Target, phosphohistidine phosphatase from *Negativicoccus succinicivorans* (possibly one domain of it): MRLYLMRHGHAVKERAALDNFHRPLTDTGIAETEKMGRHLKEMLPDQAVGIYLSPLVRTQQTGEILARTLRDGRAAADVTSGTLYALARDNWEPLDNHLINLTASGGPEHVFFVSHQPFLEAWLYGLTGVSLSFKQSSVAVIDLRRGKKSKLVAYLTPSLWEK
Starting binder, a 79-residue minibinder: MSFEKRLEQLMKDYKKLSKAMKKYLKKNGIDADDVKKLVDNDIDLAAELFKDLMKDEVGVEDEEVIKMLLFAYFIGKDI

Structure prediction before any mutation:
């Protein structure tokens, strides 16, 4: 199974009428997420893709853009998405049972987790032993391995491409 | 419905929830930290327990929207 740990796009700053939970993406965050989605679509095999989203507005919006972009030229049933509240918690360890269940169930071989910092850095370290601070709209690509540390295959940022 | 309209509605419902929940917890002598632990540990049970409050005081019946609003209110302030 291949995991795609993704940080949400650039988001509007918190202000008196806009709390942290409800911060939407900026126009830049939307454009960079769309760019990432197009290049990820070209890299992915023509197989089922699962998307799990933190409940925050900016991660939900990032996931909606990603799902829409990946579905272009696919059956809608091949790209699934849903909210996973554990992605907004401070501790990644409860997700280990979730990964075990995914690998056992014959579900998608390509699975995205859209979340925020510092959760993604902590989880990547737990999975792979690699410390990395996620840039916005960036994706860590991981080959999941059981009984040993999983492998960080790639770290992709929007700046890899002009378009 | 556009994302912008969905966000406006979500924020409107969040304001209604904030007022209704504060009143409800005070009236019933319920410790907000106990509900926060419930939301953090079992969002599905929390949504079921507050289903009538959400319908009657906020006007929301969609289970996924209820979960997001409860999580935003009890946990989201600490993120």

The site on the target combines greasy and polar surface. Phe21, Pro24, Pro55, Leu56, Val57, Tyr85 and Ala88 offer packing surfaces, while Asp19, His22, Gln60, Gln61, Glu64 and Arg89 offer charge or hydrogen bonds. The starting binder covers it mainly with helices 1 and 4. Its Phe71 packs on the target's Phe21, Pro55, Tyr85 and Ala88, and two salt bridges flank the site: binder Arg6 with target Glu64, and binder Asp40 with target Arg89.

All structures and outcomes here are computed predictions, not experimental measurements. Each mutant is compared with the template, the best design so far; a mutant that outranks the template replaces it, with all its mutations.

Met68 sits in helix 4 of the binder, facing the target. What does M68R do?

Result: The mutant ranks better and becomes the template. Met68 packs on the target's Phe21 and Gln60, and its backbone hydrogen-bonds to Tyr85. Arg68 keeps the Gln60 and backbone contacts, and its side chain adds a hydrogen bond to the backbone of Pro55. That polar contact, unavailable to methionine, probably outweighs the loss of the Arg6 salt bridge with Glu64.

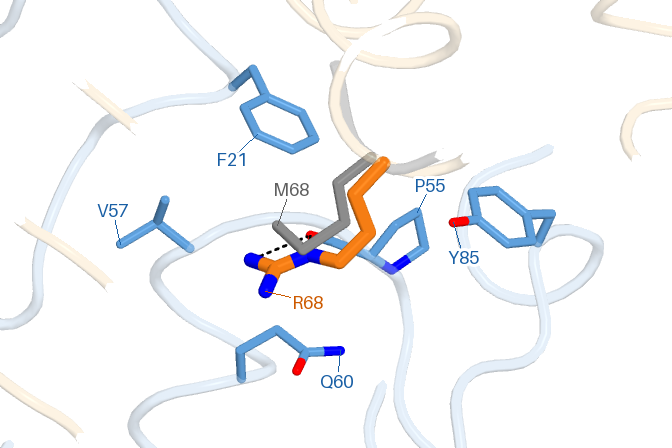
M68R, old side chain gray and new one orange, with target residues Phe21, Pro55, Val57, Gln60 and Tyr85 in blue. Dashes in these pictures mark polar contacts in a single prediction; the text follows the consensus of the predictions, so the two can differ.

What if D40E in helix 2 is combined with E64L and R68I in helix 4?

Result: This mutant is predicted to bind far more weakly, and the model finds no reliable placement for it. In the template, Asp40 forms a salt bridge with the target's Arg89, the binder's own Glu64 only grazes Tyr85, and Arg68 hydrogen-bonds to the backbone of Pro55. Isoleucine cannot make that side-chain hydrogen bond, which may contribute, but the three mutations are not separated.

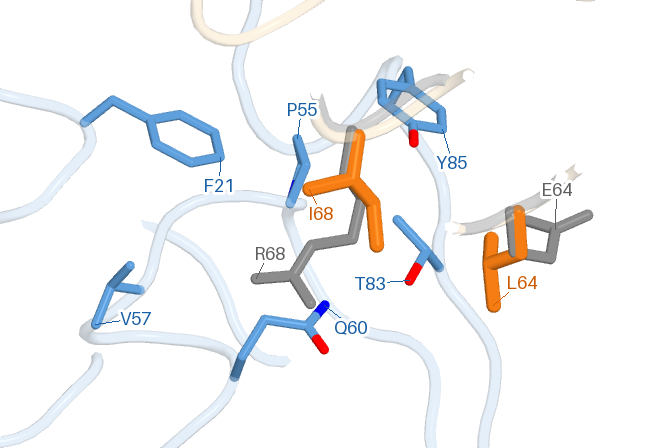
R68I and E64L, laid onto the earlier design's pose, near target residues Phe21, Pro55, Val57, Gln60, Thr83 and Tyr85.

Phe71 lies within the helix 4 contact surface. What happens with F71I alone?

Result: F71I is expected to reduce affinity greatly. The template's Phe71 packs on Phe21, Pro55, Tyr85, Ala88 and Arg89 of the target; with isoleucine, no dependable pose remains. The likely reason is that a smaller, non-aromatic side chain cannot fill the same space.

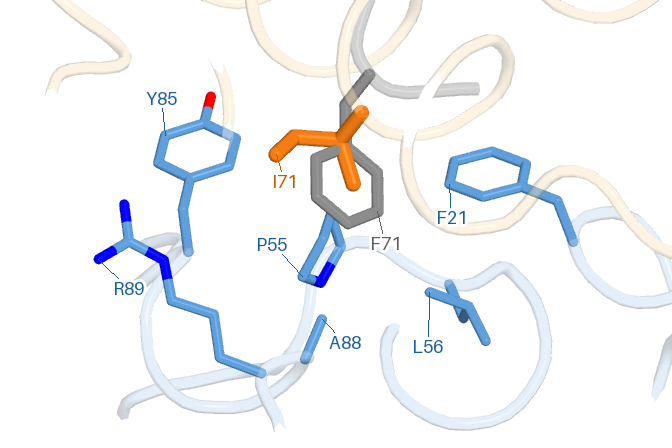
F71I with target residues Phe21, Pro55, Leu56, Tyr85, Ala88 and Arg89.

How does the binder fare with Y14L in helix 1, R68Q in helix 4 and I79V at the C-terminal end together?

Result: By the model, this mutant is much less likely to bind. Tyr14 packs on the target's Leu18 and His22 and hydrogen-bonds to Asp19, whereas Leu14 only grazes the first two. Gln68 has slight contacts where Arg68 had firm ones, and Val79 keeps the backbone hydrogen bond to Asn20. Glutamine is shorter than arginine and uncharged, which may explain part of the drop, though no mutation is tested alone here.

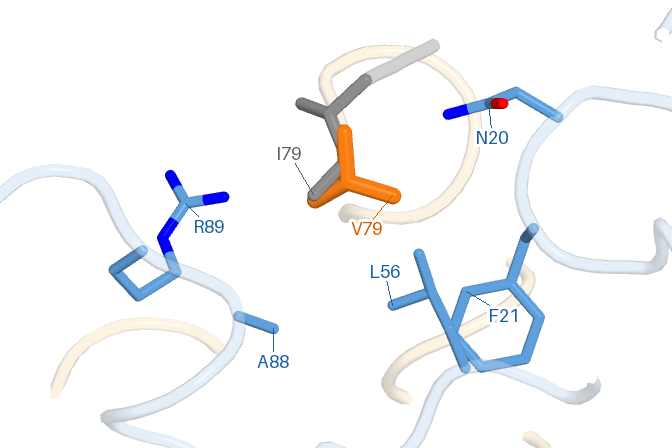
I79V with target residues Asn20, Phe21, Leu56, Ala88 and Arg89.

Does a ring-bearing, polar residue serve at position 68, as in R68H?

Result: It ranks worse, so arginine stays in the template. His68 retains the backbone hydrogen bond to Tyr85 but loses the side-chain bond to Pro55 and the packing on Gln60. Histidine is shorter than arginine, which probably puts those contacts out of reach.

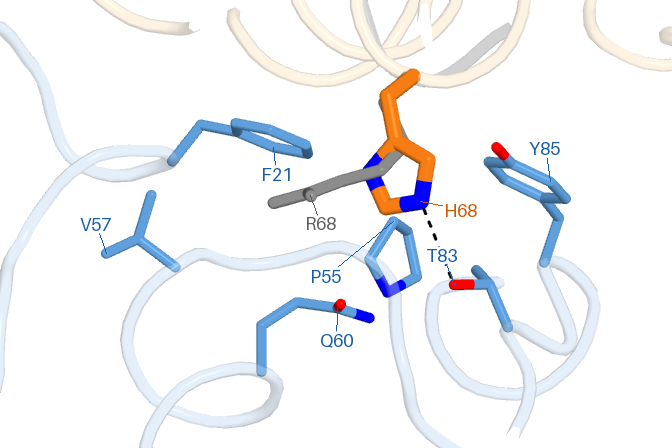
R68H with target residues Phe21, Pro55, Val57, Gln60, Thr83 and Tyr85.

Now F3N, near the start of helix 1, joins G76A and K77N toward the end of helix 4. How does the trio fare?

Result: The mutant ranks level with the template, which is kept. Asn3 merely brushes the target's Gln61 and Glu64, where Phe3 packs on them and on Gln60. Ala76 trades a backbone hydrogen bond with Phe21 for packing on it, and Asn77 loses most of lysine's contact with Asp19. The binder's Leu7, Leu10 and Lys15 gain packing elsewhere, which may offset these losses.

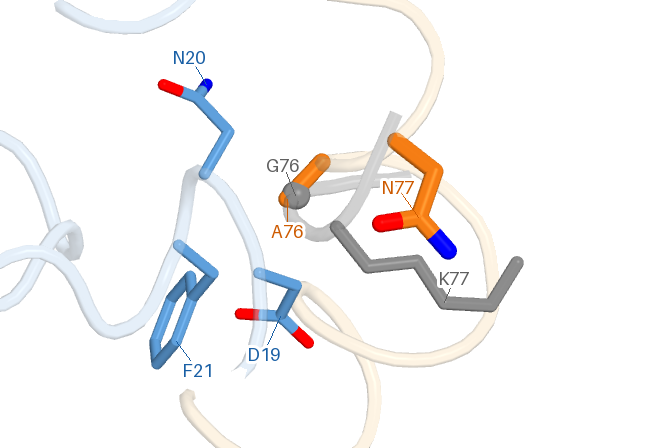
K77N and G76A with target residues Asp19, Asn20 and Phe21.

Ala72, next to Phe71 in helix 4, packs on the target's Phe21. What does A72L do?

Result: A72L is predicted to bind much more weakly. The template's alanine contact gives way to a model with no trustworthy placement. Leucine is bulkier, and there is probably too little room for it beside Phe21.

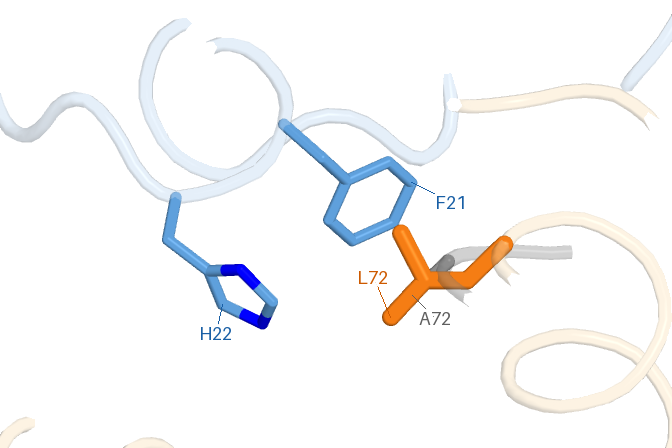
A72L with target residues Phe21 and His22.

What comes of K67M and A72T in helix 4 together with I79W at the C-terminal end?

Result: The combination is expected to hurt badly. In the template, Lys67 packs on the target's Tyr85, Ala72 on Phe21, and Ile79 on Ala88 with a backbone hydrogen bond to Asn20; none of these contacts can be read confidently in the mutant. Added bulk at 72 and 79 is a plausible cause, but the trio cannot be untangled.

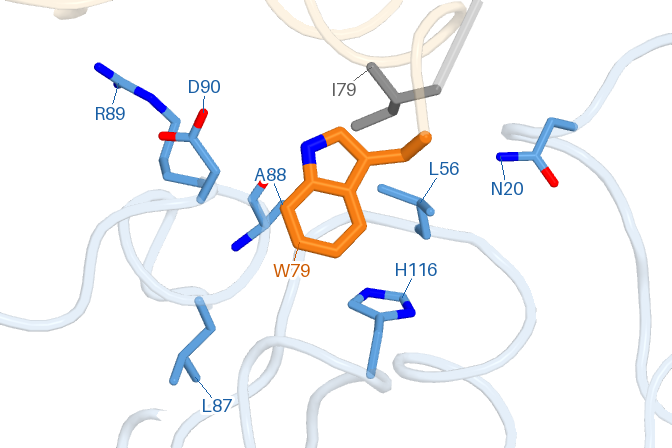
I79W with target residues Asn20, Leu56, Leu87, Ala88, Arg89, Asp90 and His116.

Three helix 4 positions change at once: R68A, F71L and A72Q. Where does this mutant rank?

Result: It ranks far worse, again without a settled pose. Ala68 cannot supply arginine's side-chain hydrogen bond to Pro55, and Leu71 lacks the aromatic ring that packs on the target's Phe21, Pro55, Tyr85, Ala88 and Arg89. Either loss could matter, as could the larger residue at 72.

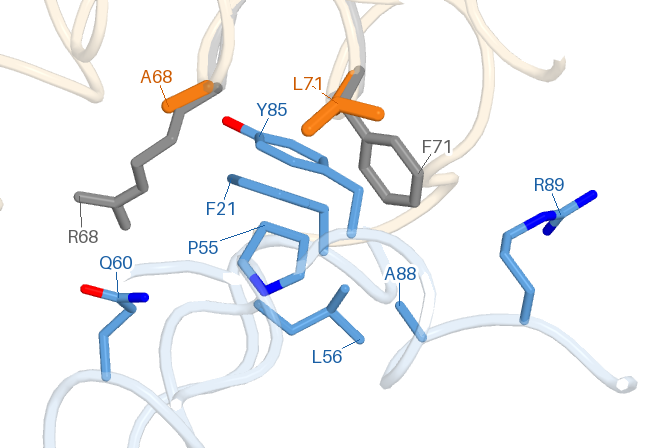
F71L and R68A, laid onto the earlier design's pose, with target residues Phe21, Pro55, Leu56, Gln60, Tyr85, Ala88 and Arg89.

Phe3 packs on the target's Gln60, Gln61 and Glu64. What does F3V do on its own?

Result: There is no real change in rank, and the template stays. Val3 keeps only the Gln61 contact, as expected of a smaller side chain. Meanwhile the binder's Arg6 forms a salt bridge with Glu64, and its Leu7 packs on Pro24, which may compensate.

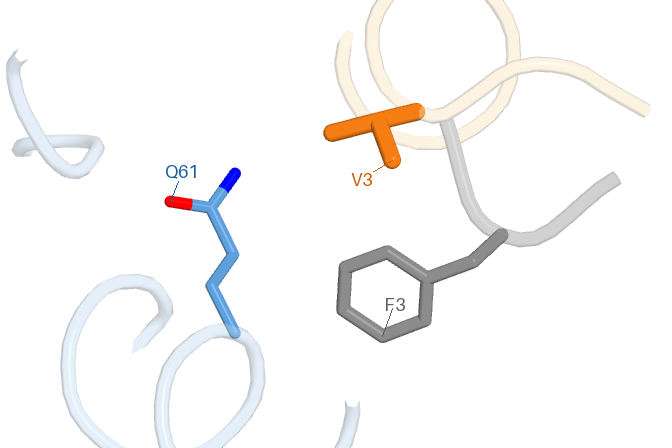
F3V, with the old binder laid onto the new pose, beside target residue Gln61.

Next come E4H and M11Q in helix 1, with D52E in helix 3. What is their joint effect?

Result: The mutant is expected to enhance affinity and becomes the template. Gln11 packs on the target's Leu18 and His22 just as Met11 does. His4 gives up a salt bridge with the binder's own Arg68, and residue 52 has no steady target contact before or after. Arg6 now pairs with Glu64, but F3V brings that gain without a better rank, so the contacts do not explain the improvement.

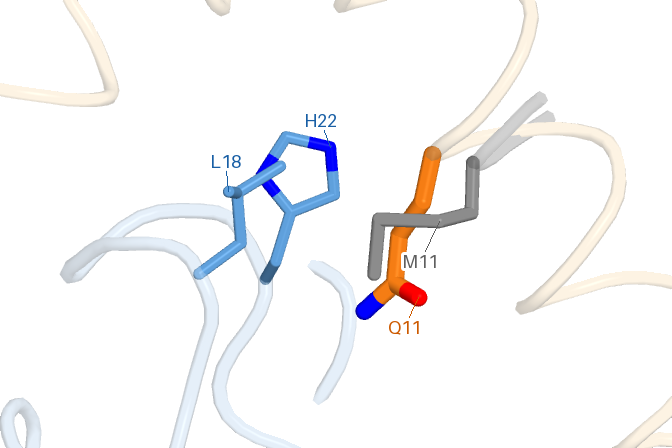
M11Q with target residues Leu18 and His22.

How does the new template respond to F3M and Q11G in helix 1 along with F71L in helix 4?

Result: By the model it becomes far less likely to bind. In the template, Phe3 packs on the target's Pro24, Val57 and Gln61, Gln11 on Leu18 and His22, and Phe71 on its five neighbors, yet no contact is placed confidently afterwards. Loss of the aromatic ring at 71 is a reasonable suspect, though the other two mutations may share the blame.

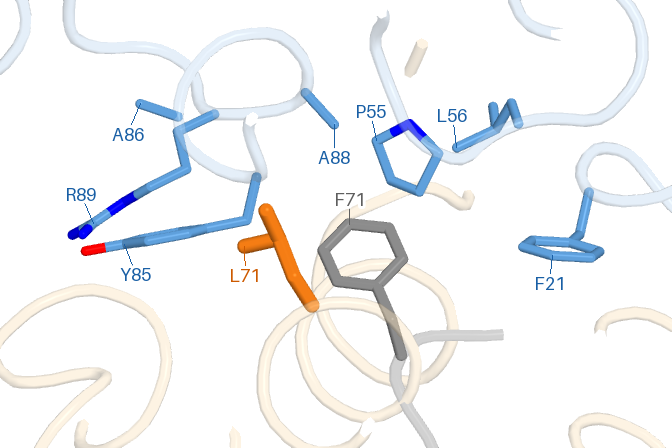
F71L with target residues Phe21, Pro55, Leu56, Tyr85, Ala86, Ala88 and Arg89.

Asp31 sits in a loop of the binder. What does D31S change?

Result: Its rank is essentially the same, so the template stands. Neither aspartate nor serine has a steady contact with the target, which probably explains the indifference.

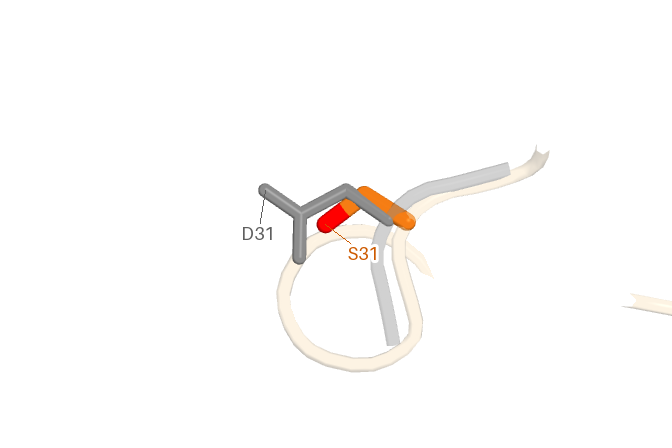
D31S, in a region where no target residue is close enough to be drawn.

How do K15W in helix 1 and I75Q and K77H in helix 4 behave together?

Result: They are predicted to weaken binding greatly. Residue 15 loses its packing on the target's Leu18, residue 77 its packing on Asp19, and Gln75 hardly meets Arg89, where Ile75 packs. Replacing greasy isoleucine with polar glutamine may cost useful packing, but the share of each mutation is unknown.

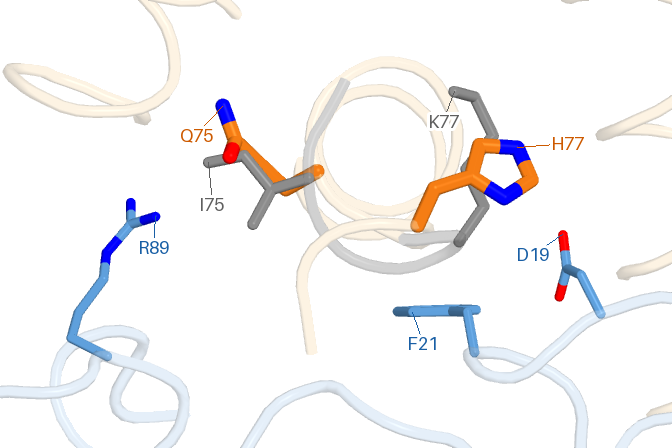
K77H and I75Q with target residues Asp19, Phe21 and Arg89.

What if D40E in helix 2 accompanies R68D and I75A in helix 4?

Result: Affinity is expected to drop sharply, with no convincing pose. The template's Asp40 salt bridge with the target's Arg89, Arg68 hydrogen bond to Pro55 and Ile75 packing on Arg89 all become unreadable. R68D reverses a charge and shortens the side chain, a likely contributor, but not an isolated one.

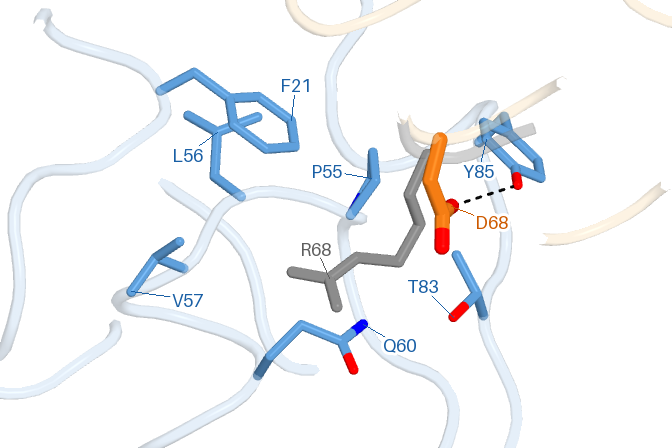
R68D with target residues Phe21, Pro55, Leu56, Val57, Gln60, Thr83 and Tyr85.

Y14S in helix 1 is paired with N41D in helix 2 and L49K in helix 3. How does this mutant compare?

Result: It ranks better than the template and replaces it. Tyr14 packs on the target's Leu18 and His22 and hydrogen-bonds to Asp19; Ser14 has just a hydrogen bond to His22. Residues 41 and 49 have no steady target contact in either version. Fewer contacts do not explain a gain, and the three mutations remain unseparated.

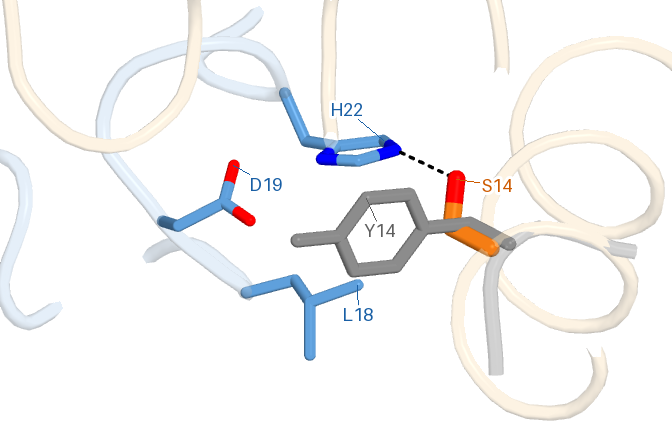
Y14S with target residues Leu18, Asp19 and His22.

The final and best-ranked design carries M68R, E4H, M11Q, D52E, Y14S, N41D and L49K, and is predicted to bind far more tightly than the starting binder: MSFHKRLEQLQKDSKKLSKAMKKYLKKNGIDADDVKKLVDDDIDLAAEKFKELMKDEVGVEDEEVIKRLLFAYFIGKDI

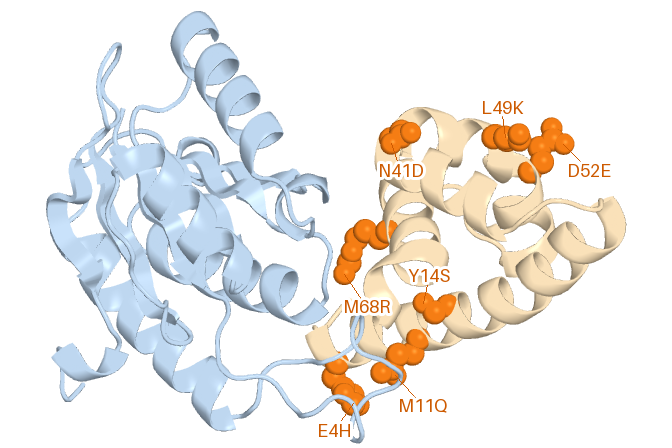
The whole final complex, target pale blue and binder pale orange, with side chains that differ from the start as orange spheres.

What, then, does this target want from a binder? The predictions most clearly favor phenylalanine at 71, packed among the target's Phe21, Pro55, Tyr85, Ala88 and Arg89: isoleucine fails alone, and leucine appears only in failing combinations. They favor a small alanine at 72 against Phe21, since leucine fails alone, while threonine and glutamine fail in company. At 68, a long, positively charged arginine that reaches the Pro55 backbone beats methionine and histidine; isoleucine, glutamine, alanine and aspartate all occur in weaker combinations.

Other lessons are softer. Aspartate at 40 pairs with the target's Arg89, and glutamate there appears only in losing mutants, never alone. Polar glutamine at 11 and serine at 14 are compatible with the Leu18 and His22 area, though each arrives with other mutations. Position 3 is forgiving: valine changes nothing, and asparagine is tolerated within a trio. The binder's Arg6, Leu7, Leu10 and Ile43 also touch the target but are never varied, so their importance is untested. By these predictions, the main things to avoid are replacing Phe71, enlarging Ala72 and giving up the arginine at 68.